# Varying an antibody Fv against a BrnT family toxin

The target is a bacterial BrnT family toxin.

Target sequence: MYNYAYNIQMAYQWDNNKAATNLRKHGIDFADAVSVFSDDLAITIPDERFNEERFITIGVDALGRVLVVIYTWRDQEIRLISARPATRQEQRQYFEG

Starting Fv, with each chain numbered sequentially: VH: EVQLVQSGAEVKKPGESLKISCKGSGYIFSLFSLGWVRQMPGKGLEWMGIILPQINDTRYSPSFQGQVTISADKSITTAYLQWSSLKASDTAMYYCARDPISGIDPNIHWGQGTLVTVSS VL: DIVMTQTPLSSPVTLGQPASISCRSSQSLLDDDGDTELYWLQQRPGQPPRLLIYEVSNRASGVPDRFSGSGAGTDFTLKISRVEAEDVGVYYCMQMGTIPITFGGGTKVEIK

Here is the predicted structure of the unmutated complex.
């Protein structure tokens, strides 16, 4: 029997050096940030800043923080690129939306 | 107010050990990375390495790997730079600097510097 | 390692005139989340460095608006629109996106 938690972990991926850089730059651990994808009220939009397909999700994590998470899809998994606290303006957007 | 206060100037002889300190205040010490920067007399800035105290993760410039040890004590919000055996070429000004975090504090805060003089 | 090359090495400037400092990186500083971790520091004589500009073009708190940063990719510029006596010192560009963190060689600004 496959463990349910094992299959959930396979749904997310990231580069370990990017995770360390993100913790340094933004104070957010990727392992904590994935909980925003359980927020049914999260807002997801395409990220238009690059020529590659990326997405931005604004949501609340399990610690009650409003985060902005940038990611792409890799083989049916969410690959995290960055995660940071939402600005005050982004928080207002989340709560008003 | 964020402050980084470094230990005082040191005059040492080659072969002696030394540990200098950088005490942070006015912010959550464990959240922010803290780096060490060398400035040799009349020269530019050189990054030596960084510590993220939250997870005790230490990274070194290749030029300084094995030459110094960077550490931190979260309980007294203090980072350290230490040498087991000083050389005359270690004579320099040493700064600690706290990395920015986007959305929290984008500033880089610098210590006042610690002058280390190593001479026979 | 990313090499940061600054020009000029020295910039003597008449008081009230503009100064322009160039910084070129050996590879693009645009990272995967769309940020560019390029910073400008000022070091006045006998003082520690001080942050002027973060993420290419954003002035740090308390930095006068005569300082501006611009650029993208591998080419970056710091401009001082009207140099004042207090602007004497050495200016460094710095990249923080890739370990090891690296600095430009510095540009000395002085009043002639």
């Amino acid at each position: 029997m496959y463990n349910y938690a094992y299959n959930i972990q396979m749904a997310y991926q990231w580069d370990n050096n990017k995770a360390a850089t993100n913790l340094r730059k933004h104070g957010i651990d990727f392992a904590d940030a994935v909980s925003v994808f359980s927020d049914d009220l999260a807002i997801t939009i395409p990220d238009e800043r690059f020529n590659e397909e990326r997405f931005i999700t604004i949501g609340v994590d399990a610690l009650g923080r409003v985060l902005v998470v940038i990611y792409t899809w890799r083989d049916q998994e969410i690959r995290l690129i960055s995660a940071r606290p939402a600005t005050r303006q982004e928080q207002r957007q989340y709560f008003e939306g | 107010e964020v402050q980084l206060v470094q230990s005082g100037a040191e005059v040492k002889k080659p072969g002696e050990s030394l540990k200098i300190s950088c005490k942070g205040s006015g912010y959550i010490f464990s959240l922010f990375s803290l780096g060490w920067v060398r400035q040799m007399p009349g020269k530019g800035l050189e990054w030596m390495g960084i510590i993220l105290p939250q997870i005790n993760d230490t990274r070194y410039s290749p030029s300084f790997q094995g030459q110094v040890t960077i550490s931190a004590d979260k309980s007294i919000t203090t980072a350290y730079l230490q040498w087991s055996s000083l050389k005359a070429s270690d004579t320099a000004m040493y700064y600690c600097a706290r990395d920015p975090i986007s959305g929290i504090d984008p500033n880089i805060h610098w210590g006042q510097g610690t002058l280390v003089t190593v001479s026979s | 390692d990313i090499v940061m090359t600054q020009t000029p090495l020295s910039s003597p400037v008449t008081l009230g005139q503009p100064a322009s400092i160039s910084c070129r990186s050996s590879q693009s500083l645009l990272d995967d989340d769309g940020d560019t971790e390029l910073y400008w520091l000022q070091q006045r004589p006998g003082q520690p460095p001080r942050l002027l500009i973060y993420e290419v073009s954003n002035r740090a708190s308390g930095v006068p608006d005569r300082f501006s940063g611009s650029g993208a990719g591998t080419d970056f510029t710091l401009k001082i629109s009207r140099v004042e006596a207090e602007d004497v010192g050495v200016y460094y560009c710095m990249q923080m996106g890739t370990i090891p963190i690296t600095f430009g060689g510095g540009t000395k600004v002085e009043i002639k």

All structures and binding effects here are computed, and it would take experiments to confirm them.

Trial 1. Heavy L52 rests against target L23, and light D31 forms a salt bridge with target K25. What does heavy L52D + light D31N do? Result: Predicted binding is weaker, with no reliable pose, so the start remains the running best. Putting charge against a leucine and neutralizing a salt bridge could each be costly.

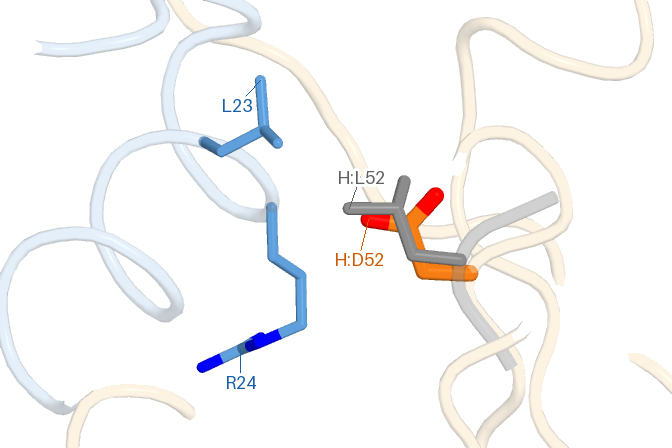
Heavy L52D near target L23 and R24, with the old side chain gray, the new one orange and target residues blue. Dashes in these pictures mark polar contacts in a single prediction; the text follows the consensus of the predictions, so the two can differ.

Trial 2. Light G97 only grazes target R24. How does heavy L52D + light G97A fare, again replacing the leucine beside target L23? Result: It comes out behind in the prediction and cannot be placed with confidence. Suspicion falls on the shared mutation, heavy L52D, though neither trial isolates it.

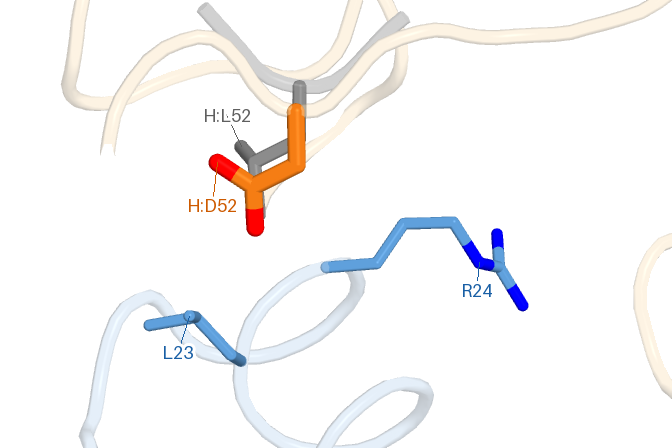
Heavy L52D beside target L23 and R24.

Trial 3. Light D33 and E37 both form salt bridges with target K25, and light D33 also has a backbone hydrogen bond to target R49. What follows from light D33Q + E37Q? Result: The modelled interface deteriorates, leaving the pose uncertain. Glutamine can hydrogen-bond but is neutral, so lost negative charge around the lysine is a likely cause.

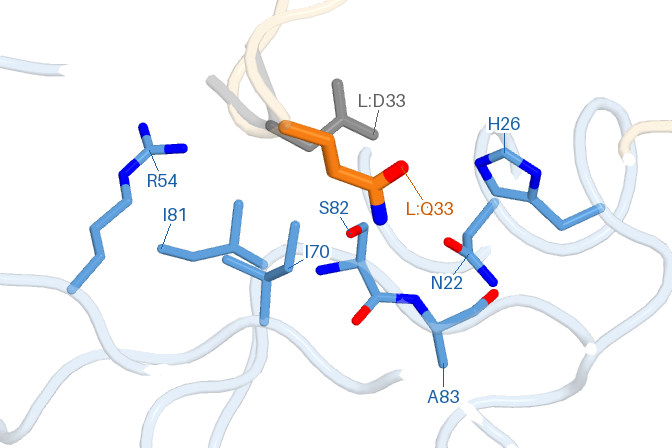
Light D33Q laid onto the earlier pose, near target H26, R54, I81 and S82.

Trial 4. Heavy S102 shares a backbone-to-backbone hydrogen bond with target K25, whose charge pairs with light D35. What happens with heavy S102K + light D35L? Result: Predicted binding is much stronger, and this becomes the running best. Heavy K102 lies against target R84 and T87, while light L35 gives up the salt bridge and just brushes target H26. Heavy I101 trades target K25 for P85, heavy S33 and light G34 gain hydrogen bonds, and heavy D99 loses its salt bridge to target R24. The new packing may outweigh the losses, but neither mutation can be credited alone.

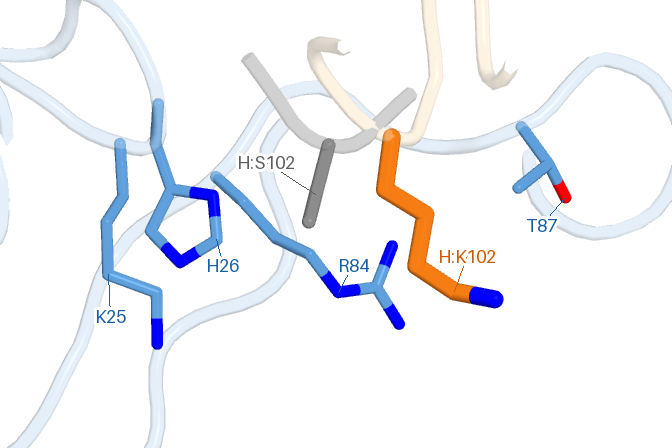
Heavy S102K with target K25, H26, R84 and T87.

Trial 5. Light L35 and G97 now make only glancing contact with target H26 and K25, respectively. Where does light L35D + G97V lead? Result: It comes out ahead in the prediction, and both mutations join the running best. Light D35 regains its salt bridge to target K25, and light V97 grazes target T21. The pose shifts: heavy R59 hydrogen-bonds to target N17 and the backbone of N16, while packing against target R84 and P85 is lost. Restored charge pairing plausibly helps, although valine may contribute too.

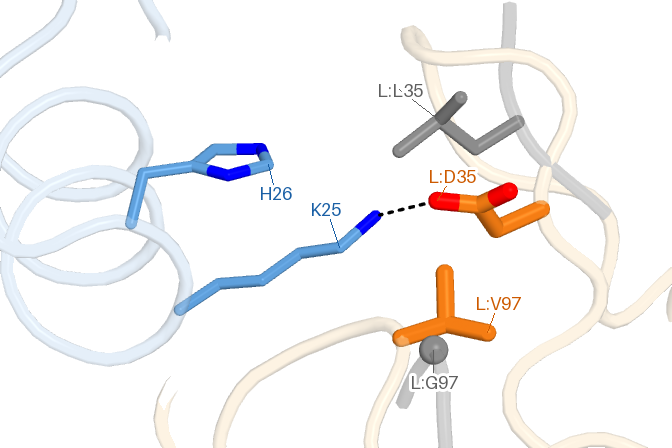
Light L35D + G97V with target K25 and H26.

Trial 6. Heavy D99 sits against target R24, while light D33 pairs with target K25 and hydrogen-bonds to target H26, S82 and R49. What is the effect of heavy D99G + light D33E? Result: Predicted binding is far weaker, and no dependable pose emerges. Removing one side chain and lengthening the other could disturb both sites.

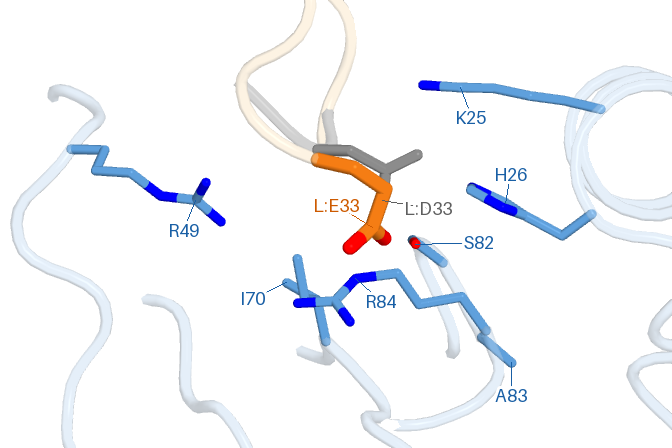
Light D33E laid onto the earlier pose, near target K25, H26, R49 and S82.

Trial 7. Heavy I28 has no lasting target contact, whereas light M96 holds target R24 through packing and a backbone hydrogen bond. What about heavy I28R + light M96G? Result: The modelled interface deteriorates sharply. Heavy R28 finds no steady partner either, and light G96 keeps the hydrogen bond but loses the packing. The missing methionine side chain is the likelier cause, though the pair leaves this open.

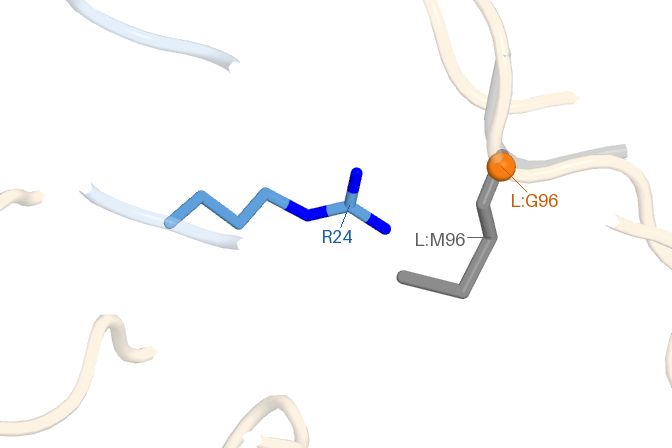
Light M96G beside target R24.

Trial 8. Heavy I50 and D99 both lie against target R24. How does the design respond to heavy I50L + D99K? Result: It falls far behind in the prediction, without a trustworthy pose. Lysine may repel the arginine, and leucine's different branching may also spoil the fit.

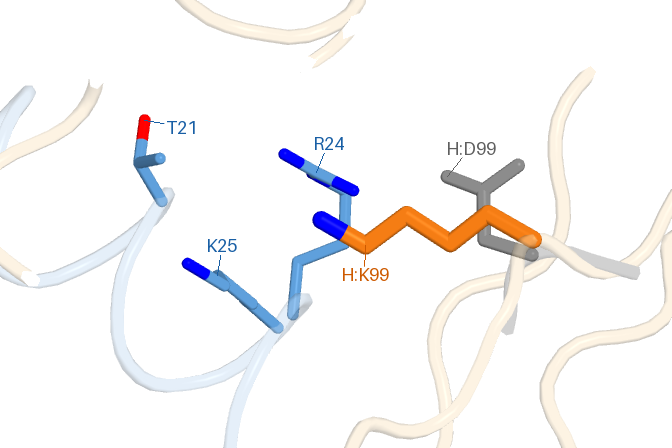
Heavy D99K laid onto the earlier pose, near target T21, R24 and K25.

Trial 9. Heavy D99 and light M96 meet target R24 from the two CDR3 loops. What comes of heavy D99G + light M96L? Result: Predicted binding is much weaker, and the pose is unresolved. Deleting one side chain and branching the other probably disrupts the arginine's surroundings, but their shares are unknown.

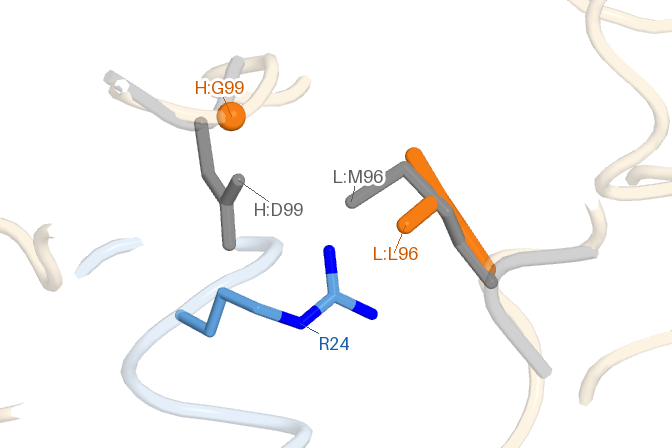
Heavy D99G + light M96L laid onto the earlier pose, around target R24.

Trial 10. Light D31 pairs with target K25, while light D32 forms salt bridges with target K18 and R54 and leans on target I81. What does light D31Y + D32L bring? Result: The variant comes out far behind in the prediction, with no reliable placement. Uncharged side chains cannot supply those salt bridges, which likely matters on so basic a surface.

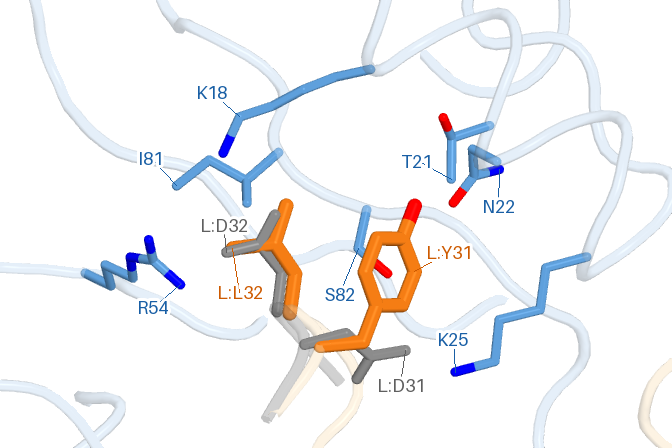
Light D31Y + D32L laid onto the earlier pose, near target K18, K25, R54 and I81.

Trial 11. Light V97 scarcely reaches target T21. What does light V97H change? Result: Predicted binding is weaker. The histidine has no steady contact, and the pose moves. Heavy S33 and I50 stop packing against target R24, and heavy R59 comes close to that same arginine. Lost packing and repulsion may outweigh new contacts, such as heavy L31 against target G27.

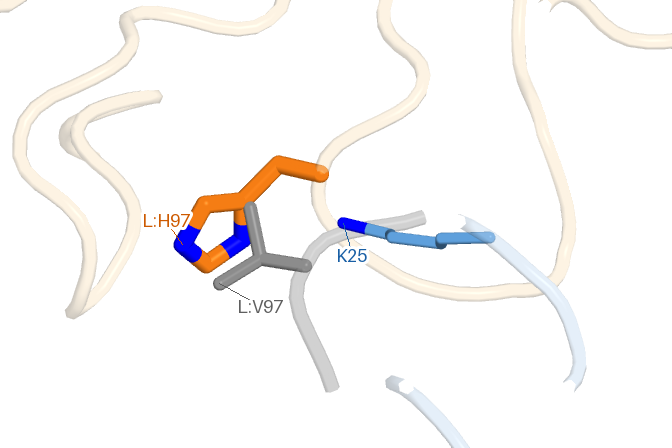
Light V97H with target K25.

Trial 12. Light M96 engages target R24 with both side chain and backbone. How does the similarly sized substitution light M96Q perform? Result: The modelled interface deteriorates greatly. Light Q96 loses the packing, and its backbone bonds to target K25 instead. Heavy D99 no longer lies against target R24, and light D35 loses its salt bridge. This suggests that methionine's flexible, nonpolar chain helps organize the site.

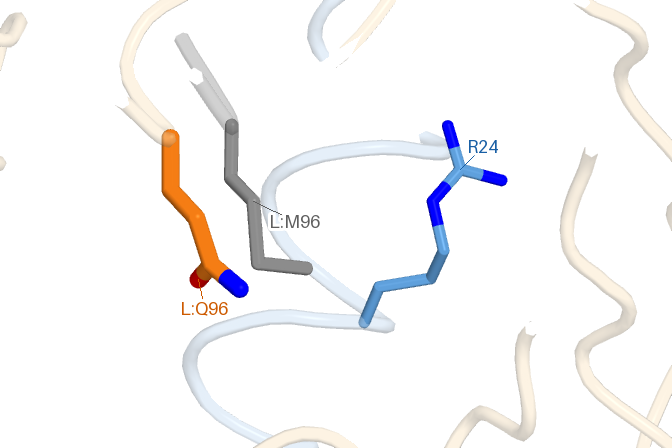
Light M96Q beside target R24.

Trial 13. Light D33 links target K25, H26, R49 and S82. What does light D33E do alone? Result: Predicted binding is far weaker, with no convincing pose. Glutamate keeps the charge but adds a carbon, so this network seems to depend on aspartate's reach. Extra length may also have counted against glutamine in trial 3.

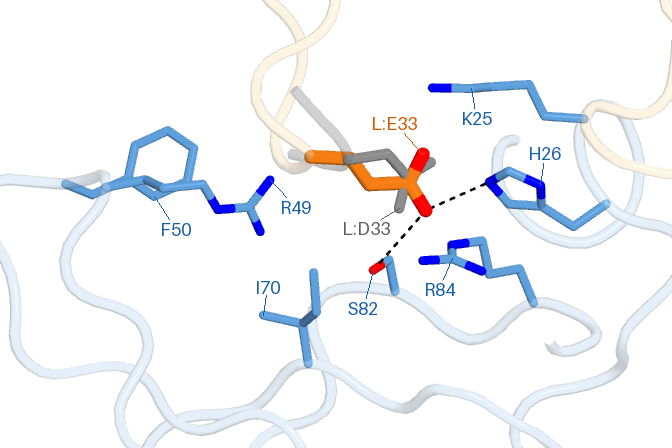
Light D33E with target K25, H26, R49 and S82.

Trial 14. Light P100, in CDR-L3, makes no consistent contact with the target. What happens with light P100Y? Result: It comes out far ahead in the prediction and becomes the running best. The tyrosine only brushes target N17, but its neighbours engage. Light T98 gains a backbone hydrogen bond to target R24, and light I99 gains one to target T21 while settling against target A20. Replacing rigid proline may let the loop fit the target helix more closely.

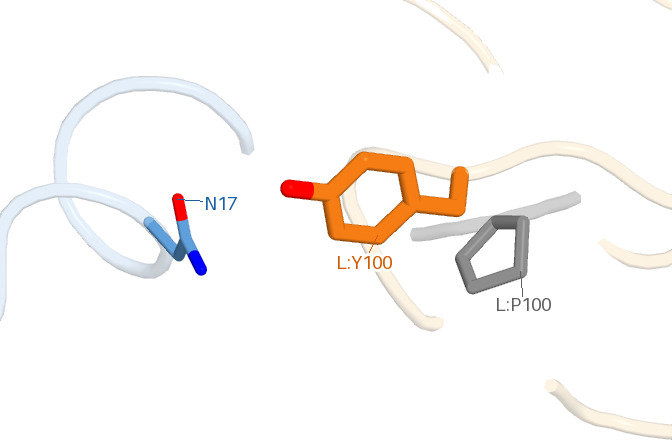
Light P100Y near target N17.

Trial 15. Heavy K102 rests against target K25, and their backbones share a hydrogen bond. What does returning to serine with heavy K102S do? Result: Predicted binding is essentially unchanged, and the running best keeps lysine. Serine makes the same contacts, so lysine's length and charge appear dispensable in this pose, whatever their role in trial 4.

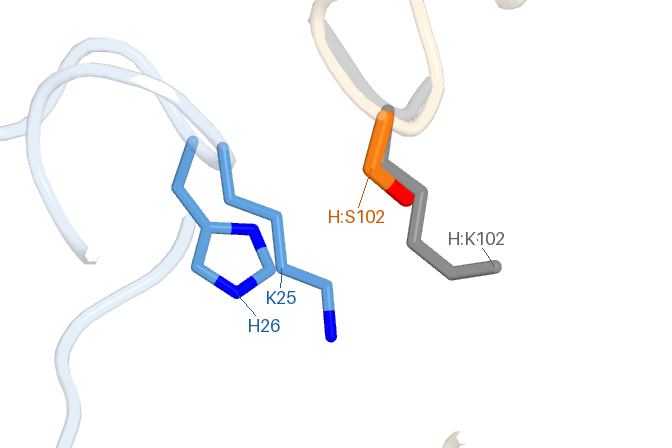
Heavy K102S with target K25 and H26.

The best design overall carries heavy S102K + light G97V + light P100Y, and its predicted binding is much stronger than that of the start.

Final sequence: VH: EVQLVQSGAEVKKPGESLKISCKGSGYIFSLFSLGWVRQMPGKGLEWMGIILPQINDTRYSPSFQGQVTISADKSITTAYLQWSSLKASDTAMYYCARDPIKGIDPNIHWGQGTLVTVSS VL: DIVMTQTPLSSPVTLGQPASISCRSSQSLLDDDGDTELYWLQQRPGQPPRLLIYEVSNRASGVPDRFSGSGAGTDFTLKISRVEAEDVGVYYCMQMVTIYITFGGGTKVEIK

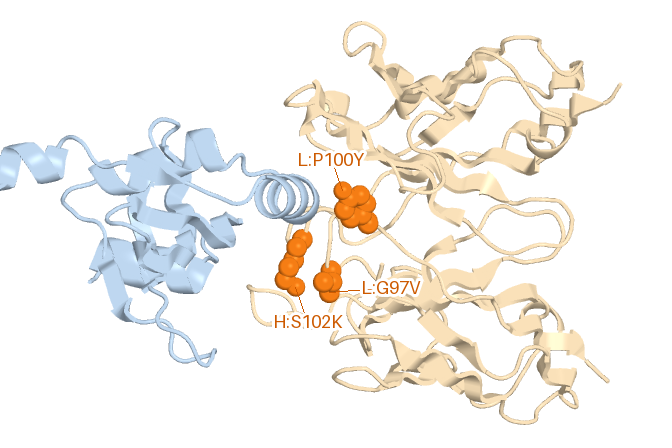
The final complex, with the target pale blue, the binder pale orange and side chains that differ from the start as orange spheres.

Against this target, the predictions favor a binder built around two neighbouring helix residues, target R24 and K25. Target K25 calls for acidic side chains, supplied by light D31, D33, D35 and E37, while light D32 pairs with target K18 and R54. At light 33, the preference is specifically for short aspartate. Target R24 is suited by close packing from light M96 and heavy S33, I50 and D99, with nonpolar heavy L52 and I55 covering target L23.

In CDR-L3, the predictions favor methionine at light 96, valine over histidine at light 97 and tyrosine over proline at light 100, a combination that brings the loop's backbone to target T21 and R24. Heavy 102 accepts either lysine or serine. The predictions argue against lengthening light D33 or putting polar glutamine at light 96. On the less certain evidence of paired mutations, they also discourage removing acids from light 31, 32, 33 and 37, placing an acid at heavy 52, and replacing heavy D99 with glycine or lysine.